Q: The target is a bacterial DUF2442 domain-containing protein: MKWDVINVKSIAPLALQVQFADGTVGKVIFESSHLTGVFEALKNPVTFNQFHIDNVAVAWPGDIDLAPDAMYAQIKSHGEWVLR

The starting binder is an antibody Fv: VH: DVQLQESGPSLVKPSQTLSLTCSVTGDSKSNNPWSWIRKFPGNRLEYMGYVNYDGEANYNPSLKSRISITRDTSKNQYYLDLNSVTTEDTATYYCANNDLYYWGQGTLVTVSA VL: DIVLTQSPATLSVTPGNSVSLSCRASQSIDDHLHWYQQKSHESPRLLIKYSTKLFSGIPSRFRGRGRGTRFRLSINSVETEDFGMYFCQQAYTLPFTFGGGTKLEIK

A model of the two together, with the target as the first chain:
């Protein structure tokens, strides 16, 4: 799919750069307000640094992931996805 | 429940390599990162580093030239190597999960001639 | 590295009285401060995560507060099982660092 994530890297604390299968590149930025519930674990820099690609999505250990189609839509519309 | 157990020699001579194993049980995910921490005589704790999901490690800069943290996911084991030890490396060594919520029992390593 | 300074080094208390332990960070760490208890021959036990959040299974007589650079751990009505060492730890940046500890002992 065009929104399959093929590359991910850290660019700042709580911030990633992602590349999609169609060549689109954008940023994913976590505001501290989003780090609740299942995402609370990402407050820990050790945990956040465990980001990887699992089945074409950005994921962390503990069954934490981001929907690649939602990420793609946000990046195509705004150049970035800020998770608040 | 996650359980952590450190193992290795209790006595190491100066200039040798200190090598420890952390065995993890009760963890359903083999990809969790694991940390090493040591406690010196006098109650000073030092975070040593961790090994991440893809096998890359992050080390305390104070140890960077001497430390190696590696893993064997098939055995759910994590390894600490500390090279060129001196008596100042005498400490109780702990493994812990990435949050430092769960710690092993610790193993005392004495560095002595 | 972020330096954590705990005070006092030793705190003597009669069981039933309340105490407060201090931890000061060399720079702002927001709420990324954990408190641990360690008794002789045991591993550290997490009490409070992220400054104020009581960890699972920890008695409610333990309470944490603070943000930025100044943090406190309170123990209401100290019980005999509470004597031992207490450490703060910052979880804001790597490498994680620990305070020098406060020894809580019977008066």
């Amino acid at each position: 799919m065009k929104w399959d994530v093929i590359n991910v890297k850290s660019i700042a604390p709580l911030a990633l750069q992602v590349q999609f299968a169609d060549g689109t590149v954008g940023k994913v930025i976590f505001e501290s307000s989003h780090l609740t519930g299942v995402f609370e674990a990402l407050k820990n820099p050790v945990t956040f640094n465990q980001f990887h690609i699992d089945n074409v999505a950005v994921a962390w250990p503990g069954d934490i992931d981001l929907a690649p189609d939602a990420m793609y839509a946000q990046i195509k519309s705004h150049g970035e996805w800020v998770l608040r | 429940d996650v359980q952590l157990q450190e193992s290795g020699p209790s006595l190491v001579k100066p200039s040798q390599t200190l090598s420890l194993t952390c065995s993890v049980t009760g963890d359903s995910k083999s990809n969790n990162p694991w940390s090493w921490i040591r406690k010196f005589p006098g109650n000073r704790l030092e975070y040593m580093g961790y090994v991440n999901y893809d096998g890359e490690a992050n080390y305390n800069p104070s140890l960077k030239s001497r430390i190696s943290i590696t893993r064997d996911t098939s055995k759910n084991q994590y390894y600490l190597d500390l090279n060129s030890v001196t008596t100042e490396d005498t400490a109780t060594y702990y493994c812990a999960n990435n949050d430092l919520y769960y710690w092993g029992q610790g193993t005392l390593v004495t560095v002595s001639a | 590295d972020i330096v954590l300074t705990q005070s006092p080094a030793t705190l003597s208390v009669t069981p039933g009285n309340s105490v407060s332990l201090s931890c000061r960070a060399s720079q702002s760490i927001d709420d990324h401060l954990h408190w641990y208890q360690q008794k002789s021959h045991e591993s550290p036990r997490l009490l409070i995560k992220y400054s104020t959040k009581l960890f699972s299974g920890i008695p409610s007589r333990f309470r944490g507060r603070g943000r930025g650079t100044r943090f406190r751990l309170s123990i209401n009505s100290v019980e005999t099982e509470d004597f031992g060492m207490y450490f703060c730890q910052q979880a804001y940046t790597l490498p994680f660092t620990f305070g020098g500890g406060t020894k809580l002992e019977i008066k």

Where do they meet?

A: Mainly along a helical stretch of the target. With the heavy chain (HC) and light chain (LC) each numbered sequentially, HC P33, Y50 and N98 and LC L94 and F96 surround target V46, while LC D31 and K53 form salt bridges with target K43 and E40. All structures and binding outcomes here are computed, not measured. Each variant is built on and compared with the best design so far, the incumbent.

Q: Is binding predicted to be better with HC P33→S, LC D31→V and LC K53→W together?

A: No, worse. In the starting design, the CDR-H1 proline packs against target V46 and Q50, and the two LC residues supply salt bridges. The variant removes both charges and has no reliable pose, so no single substitution can be blamed.

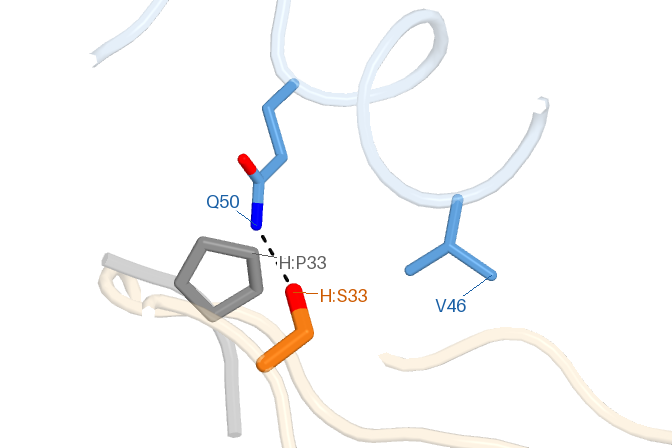
HC P33→S near target V46 and Q50, with the old side chain gray, the new one orange and target residues blue. Throughout, dashed lines are the polar contacts of just the one model drawn; the discussion ignores those that don't recur across predictions.

Q: Does LC K53→Y alone leave predicted binding unchanged?

A: Yes, essentially. This CDR-L2 lysine pairs with target E40 but also sits near the like charge of target K43. Tyrosine makes no lasting contact, so an attraction and a repulsion may be disappearing together. The starting design remains the incumbent.

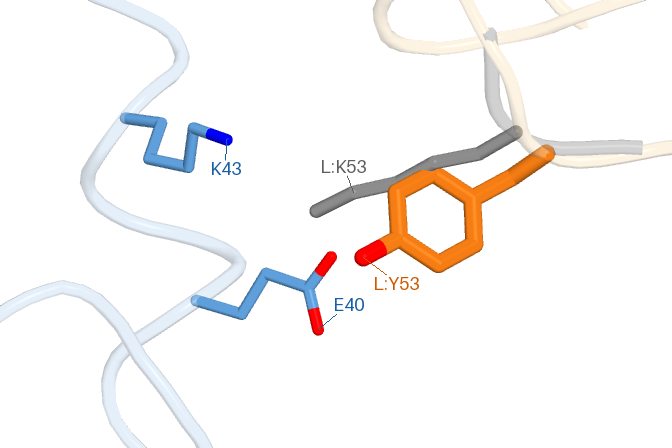
LC K53→Y near target E40 and K43.

Q: Is it correct to say that the LC T93→W variant outperforms the incumbent?

A: Correct, it is predicted to bind better and becomes the incumbent. The CDR-L3 threonine has no stable contact, whereas tryptophan reaches target A12 and P13, nonpolar residues that plausibly suit its broad ring. Elsewhere, LC Y92 gains packing on target P13 and LC D30 a hydrogen bond to target S32, while HC Y53 trades target Q50 and H52 for P61.

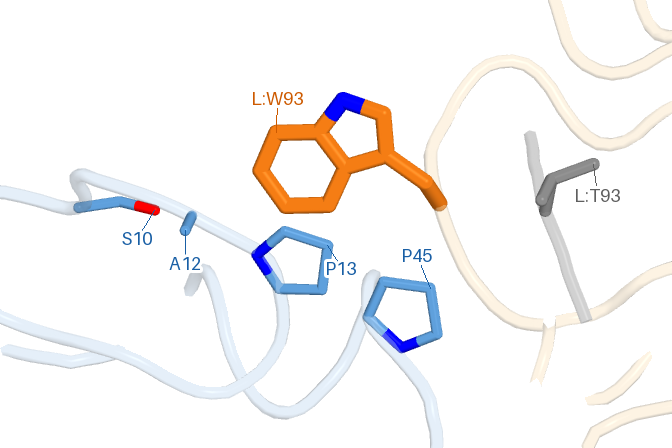
LC T93→W near target S10, A12, P13 and P45.

Q: Does HC Y50→F improve binding, or is it a liability?

A: It is a predicted liability, and tyrosine stays. This CDR-H2 residue packs against target V46; with phenylalanine the pose is uncertain. Only the hydroxyl is removed, so it seems to matter, although its original hydrogen bond to target N49 is not evident in the incumbent.

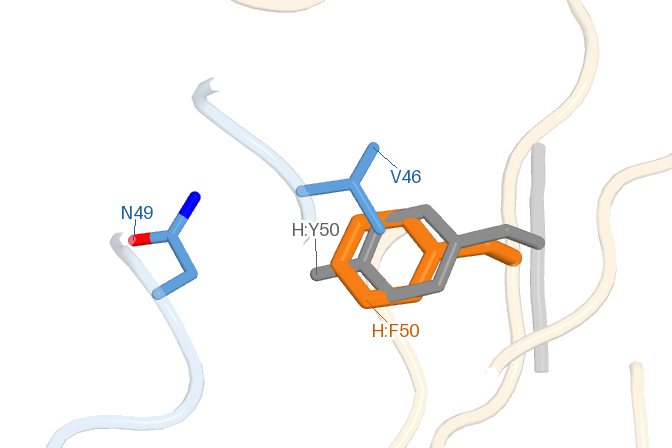
HC Y50→F near target V46 and N49.

Q: What is the predicted consequence of LC L94→N?

A: Decline, and a steep one. The CDR-L3 leucine lies against target P45 and V46, and the variant cannot be placed confidently. A polar amide is probably a poor partner for those hydrocarbon side chains. Leucine is retained.

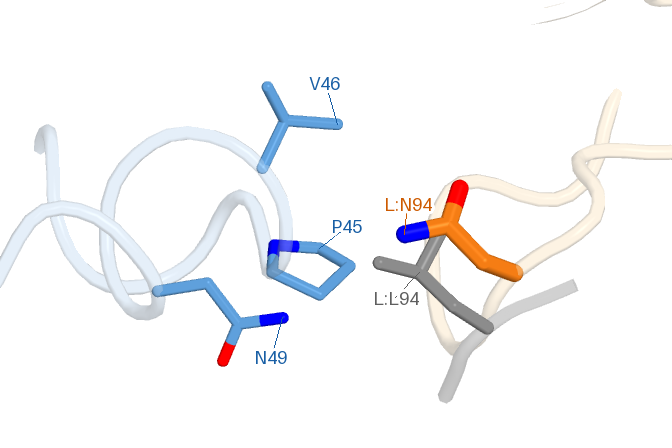
LC L94→N near target P45, V46 and N49.

Q: Relative to the incumbent, is the LC D31→K variant a tighter or a looser binder?

A: Much looser, in the prediction, so aspartate stays. Its salt bridge ties CDR-L1 to target K43. No dependable pose emerges with lysine, which would presumably put positive charge opposite positive charge.

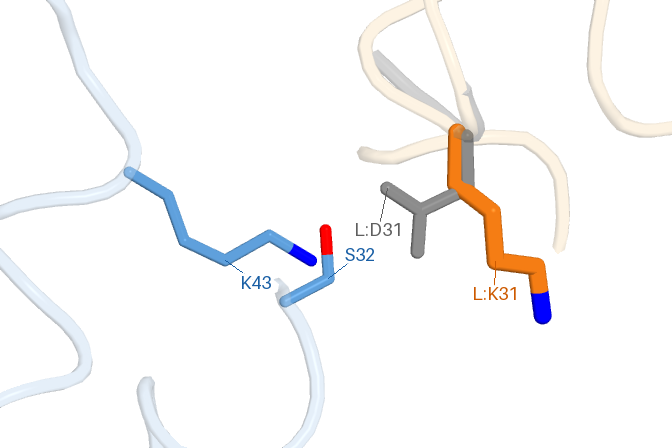
LC D31→K, laid onto the earlier design's pose, near target S32 and K43.

Q: Does the antibody bind better with LC Y92→W?

A: Yes, predicted binding improves, and this becomes the incumbent. The CDR-L3 tyrosine packs on target P13, while tryptophan covers both P13 and L14, likely burying more of this nonpolar loop. LC H32 also gains a hydrogen bond to target S32.

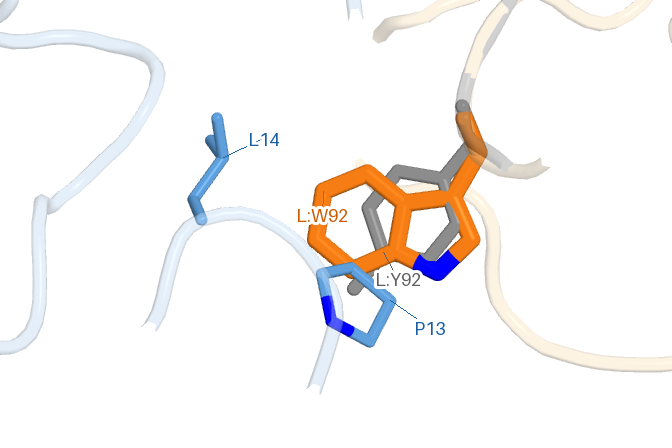
LC Y92→W near target P13 and L14.

Q: Does HC Y50→H leave binding unchanged?

A: No, predicted binding falls sharply, and the substitution is dropped. Tyrosine rests on target V46, but the histidine variant has no convincing pose. Its smaller, more polar ring may neither cover the valine nor reach as far as tyrosine's hydroxyl.

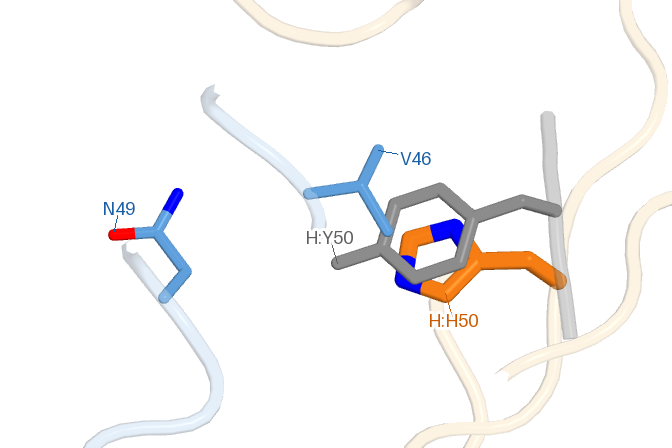
HC Y50→H near target V46 and N49.

Q: Would a variant with HC P33→E, LC D30→N and LC D31→L outperform the incumbent?

A: No, it is predicted to underperform badly and is set aside. In the incumbent, the proline packs on target V46, LC D30 grazes target S32 and S33, and LC D31 pairs with target K43. Placing a charge beside valine and removing the salt bridge are both plausible costs, but the pose is unresolved and the effects cannot be separated.

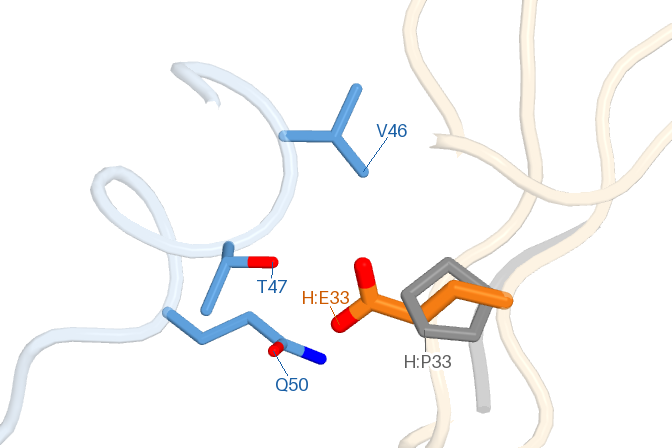
HC P33→E, laid onto the earlier design's pose, near target V46, T47 and Q50.

Q: Are HC N98→Q, LC D30→Q and LC H32→W together an improvement or a liability?

A: A large predicted liability, so none is kept. HC N98, in CDR-H3, packs on target V46 and hydrogen-bonds to T47 and, through a backbone contact, N44. LC H32 packs against target S32 and K43, hydrogen-bonding to the serine and the lysine's backbone, while LC D30 makes only slight contact. Larger side chains could disrupt this close polar fit, but no trustworthy pose shows which does.

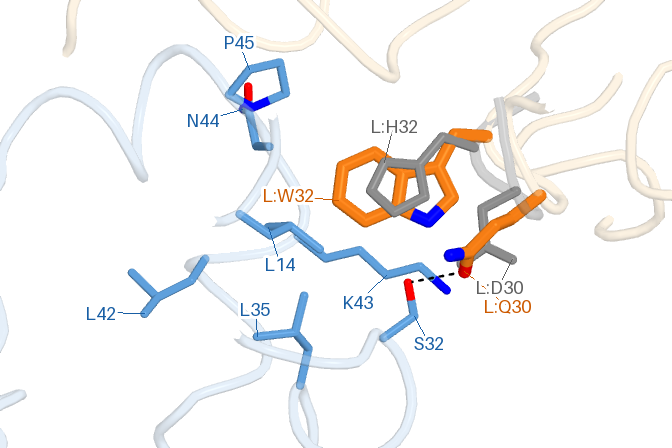
LC H32→W and D30→Q near target residues including S32, K43, N44 and P45.

Q: What verdict describes the predicted effect of HC Y50→D?

A: Decline, a severe one, so tyrosine remains. The ring that packs against target V46 gives way to a short carboxylate, probably costly to bury there, and the model finds no settled pose.

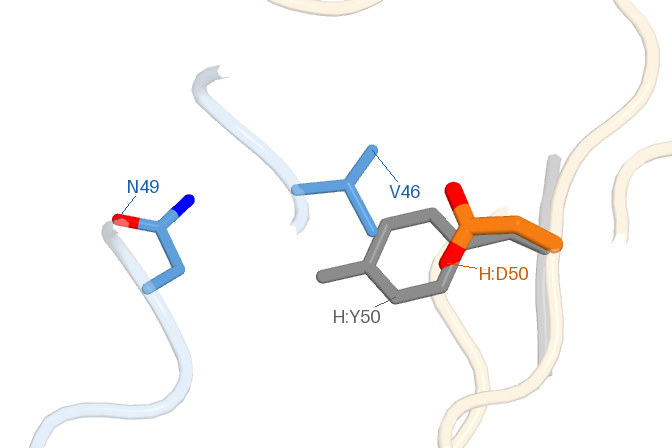
HC Y50→D near target V46 and N49.

Q: Is the variant with HC P33→I, HC D99→Q and LC Y50→W tighter or looser?

A: Tighter by prediction, and all three are carried forward. Isoleucine packs on target V46 and Q50, where proline has been touching only V46. In CDR-H3, glutamine packs on target N44, which aspartate only brushes. In CDR-L2, tryptophan keeps tyrosine's contact with target K43 and adds N44. HC Y50 also gains a hydrogen bond to target Q50, and LC K53 no longer sits close to target K43. Fuller packing may explain the gain, but the credit belongs to the set.

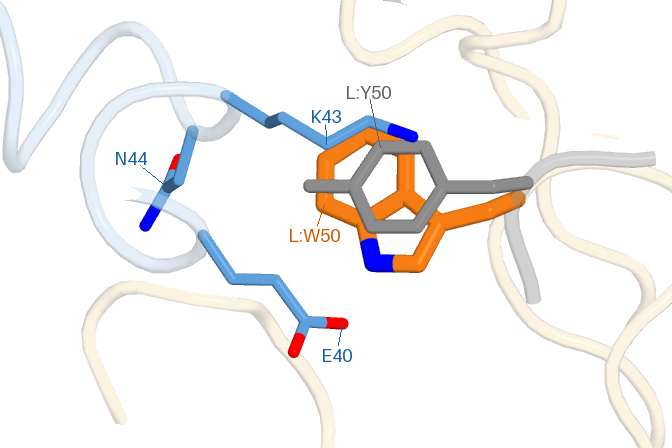
LC Y50→W near target E40, K43 and N44.

Q: Is binding better with LC W50→Q?

A: No, it is predicted to be far worse, and tryptophan stays. The ring packs against target K43 and N44, whereas glutamine scarcely reaches K43. LC H32 also loses its hold on target S32. A broad aromatic face seems to suit the lysine's long hydrocarbon stem, though this does not show that tryptophan beats tyrosine.

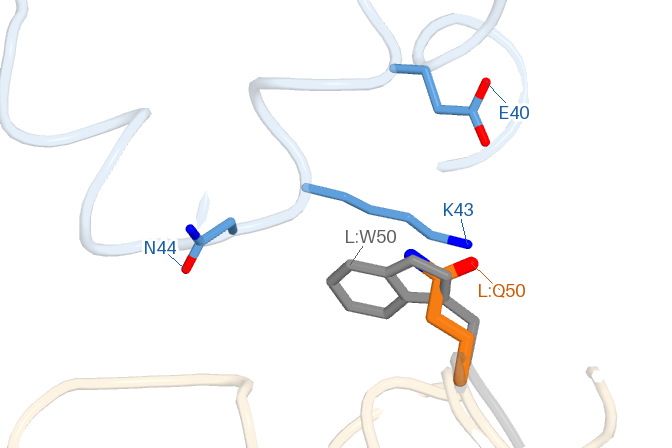
LC W50→Q near target E40, K43 and N44.

Q: Does LC W93→H leave binding unchanged?

A: No, predicted binding goes down, so tryptophan is kept. Histidine still touches target P13 but loses A12, suggesting that the larger ring is needed to span both.

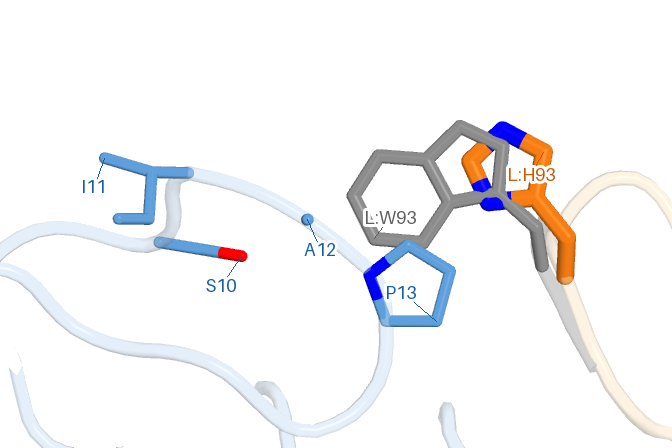
LC W93→H near target S10, I11, A12 and P13.

Q: Is it correct that HC Y50→A outperforms the incumbent?

A: Incorrect; it is predicted to fall far short and is discarded. Tyrosine now packs on target V46 and hydrogen-bonds to target Q50. Alanine hardly reaches the valine and has no hydroxyl, so it apparently fills neither role.

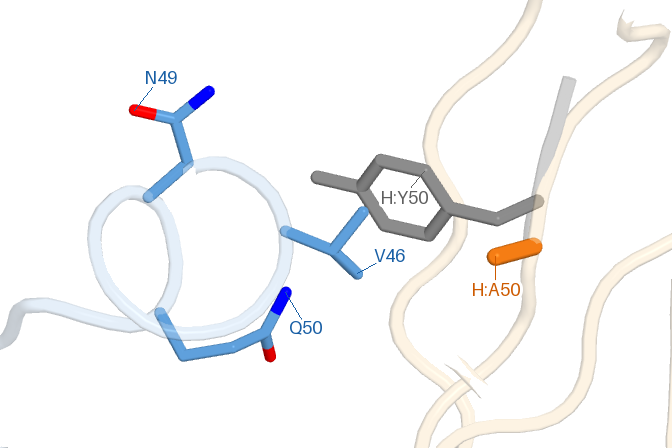
HC Y50→A near target V46, N49 and Q50.

Q: Does HC Y50→W improve binding, or is it a liability?

A: It is a major predicted liability, and the incumbent stands. Tyrosine's contacts with target V46 and Q50 give way to an uncertain pose. Since smaller residues and phenylalanine also lose ground, the position appears to need a ring of tyrosine's size with a hydroxyl at its tip.

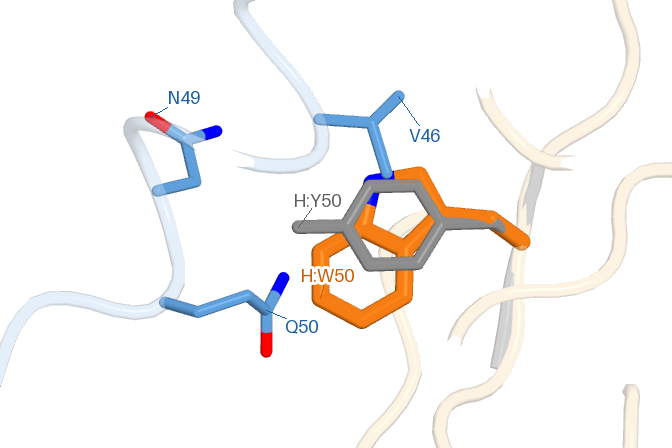
HC Y50→W, laid onto the earlier design's pose, near target V46, N49 and Q50.

Q: What is predicted for LC W92→Y?

A: Decline, so tryptophan remains. Reverting to tyrosine keeps the packing on target P13 but gives up L14, supporting the idea that reaching the leucine is what helps.

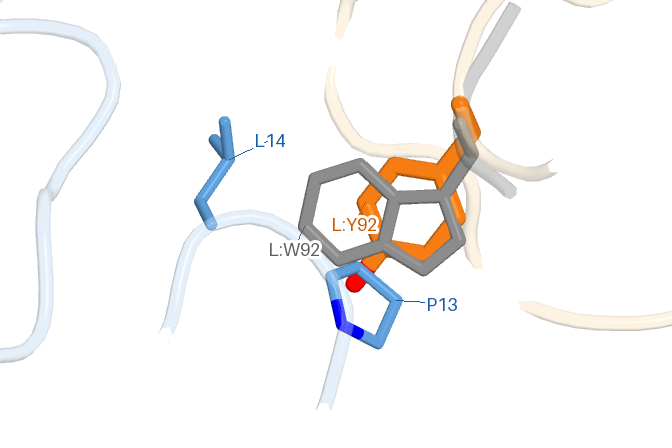
LC W92→Y near target P13 and L14.

Q: Is the LC F96→L variant tighter or looser than the incumbent?

A: It is predicted to be tighter and becomes the incumbent. This CDR-L3 position's own contacts do not explain that: phenylalanine packs on target P45 and V46, and leucine only skims them. However, HC Y50 gains a hydrogen bond to target N49, and LC L94 shifts its packing from target V46 to N49. The smaller side chain may let its neighbors settle better against the helix.

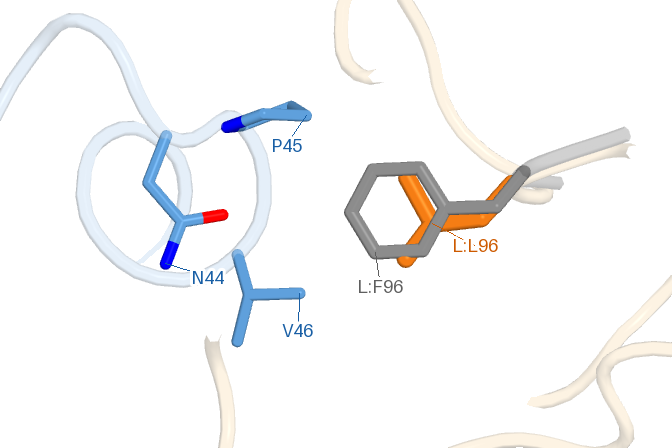
LC F96→L near target N44, P45 and V46.

Q: Which design is best overall?

A: That last variant, which carries HC P33→I and D99→Q with LC Y50→W, Y92→W, T93→W and F96→L. It has a confidently modelled interface and is predicted to bind far better than the start. Its sequence is: VH: DVQLQESGPSLVKPSQTLSLTCSVTGDSKSNNIWSWIRKFPGNRLEYMGYVNYDGEANYNPSLKSRISITRDTSKNQYYLDLNSVTTEDTATYYCANNQLYYWGQGTLVTVSA VL: DIVLTQSPATLSVTPGNSVSLSCRASQSIDDHLHWYQQKSHESPRLLIKWSTKLFSGIPSRFRGRGRGTRFRLSINSVETEDFGMYFCQQAWWLPLTFGGGTKLEIK

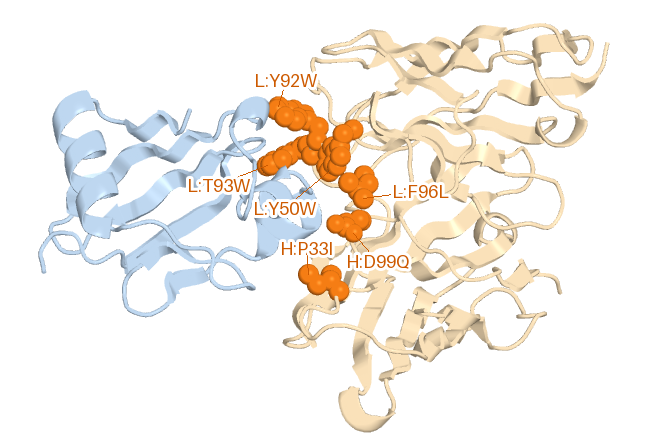
The whole final complex, with the target pale blue, the binder pale orange and side chains that differ from the start as orange spheres.

Q: What does this target want from a binder?

A: The predictions favor nonpolar cover for target P45 and V46, with hydrogen bonds around the edges. HC Y50 provides both, packing on V46 and bonding to target N49 and Q50, and every replacement tried fares worse. HC I33 and N98 also cover V46, with N98 bonding to target T47, though neither is tested alone. Leucine is favored over asparagine at LC 94 and over phenylalanine at LC 96.

At target K43, the predictions favor an acid at LC 31 and an aromatic face at LC 50, with LC H32 bonding to the lysine's backbone and to target S32. The nonpolar patch of target A12, P13 and L14 rewards tryptophans at LC 92 and 93. The salt bridge from LC K53 to target E40 appears dispensable.

The changes to avoid are a positive charge at LC 31, small polar replacements for the side chains packing on P45 and V46, smaller rings at LC 92 and 93, and the assumption that more bulk always helps.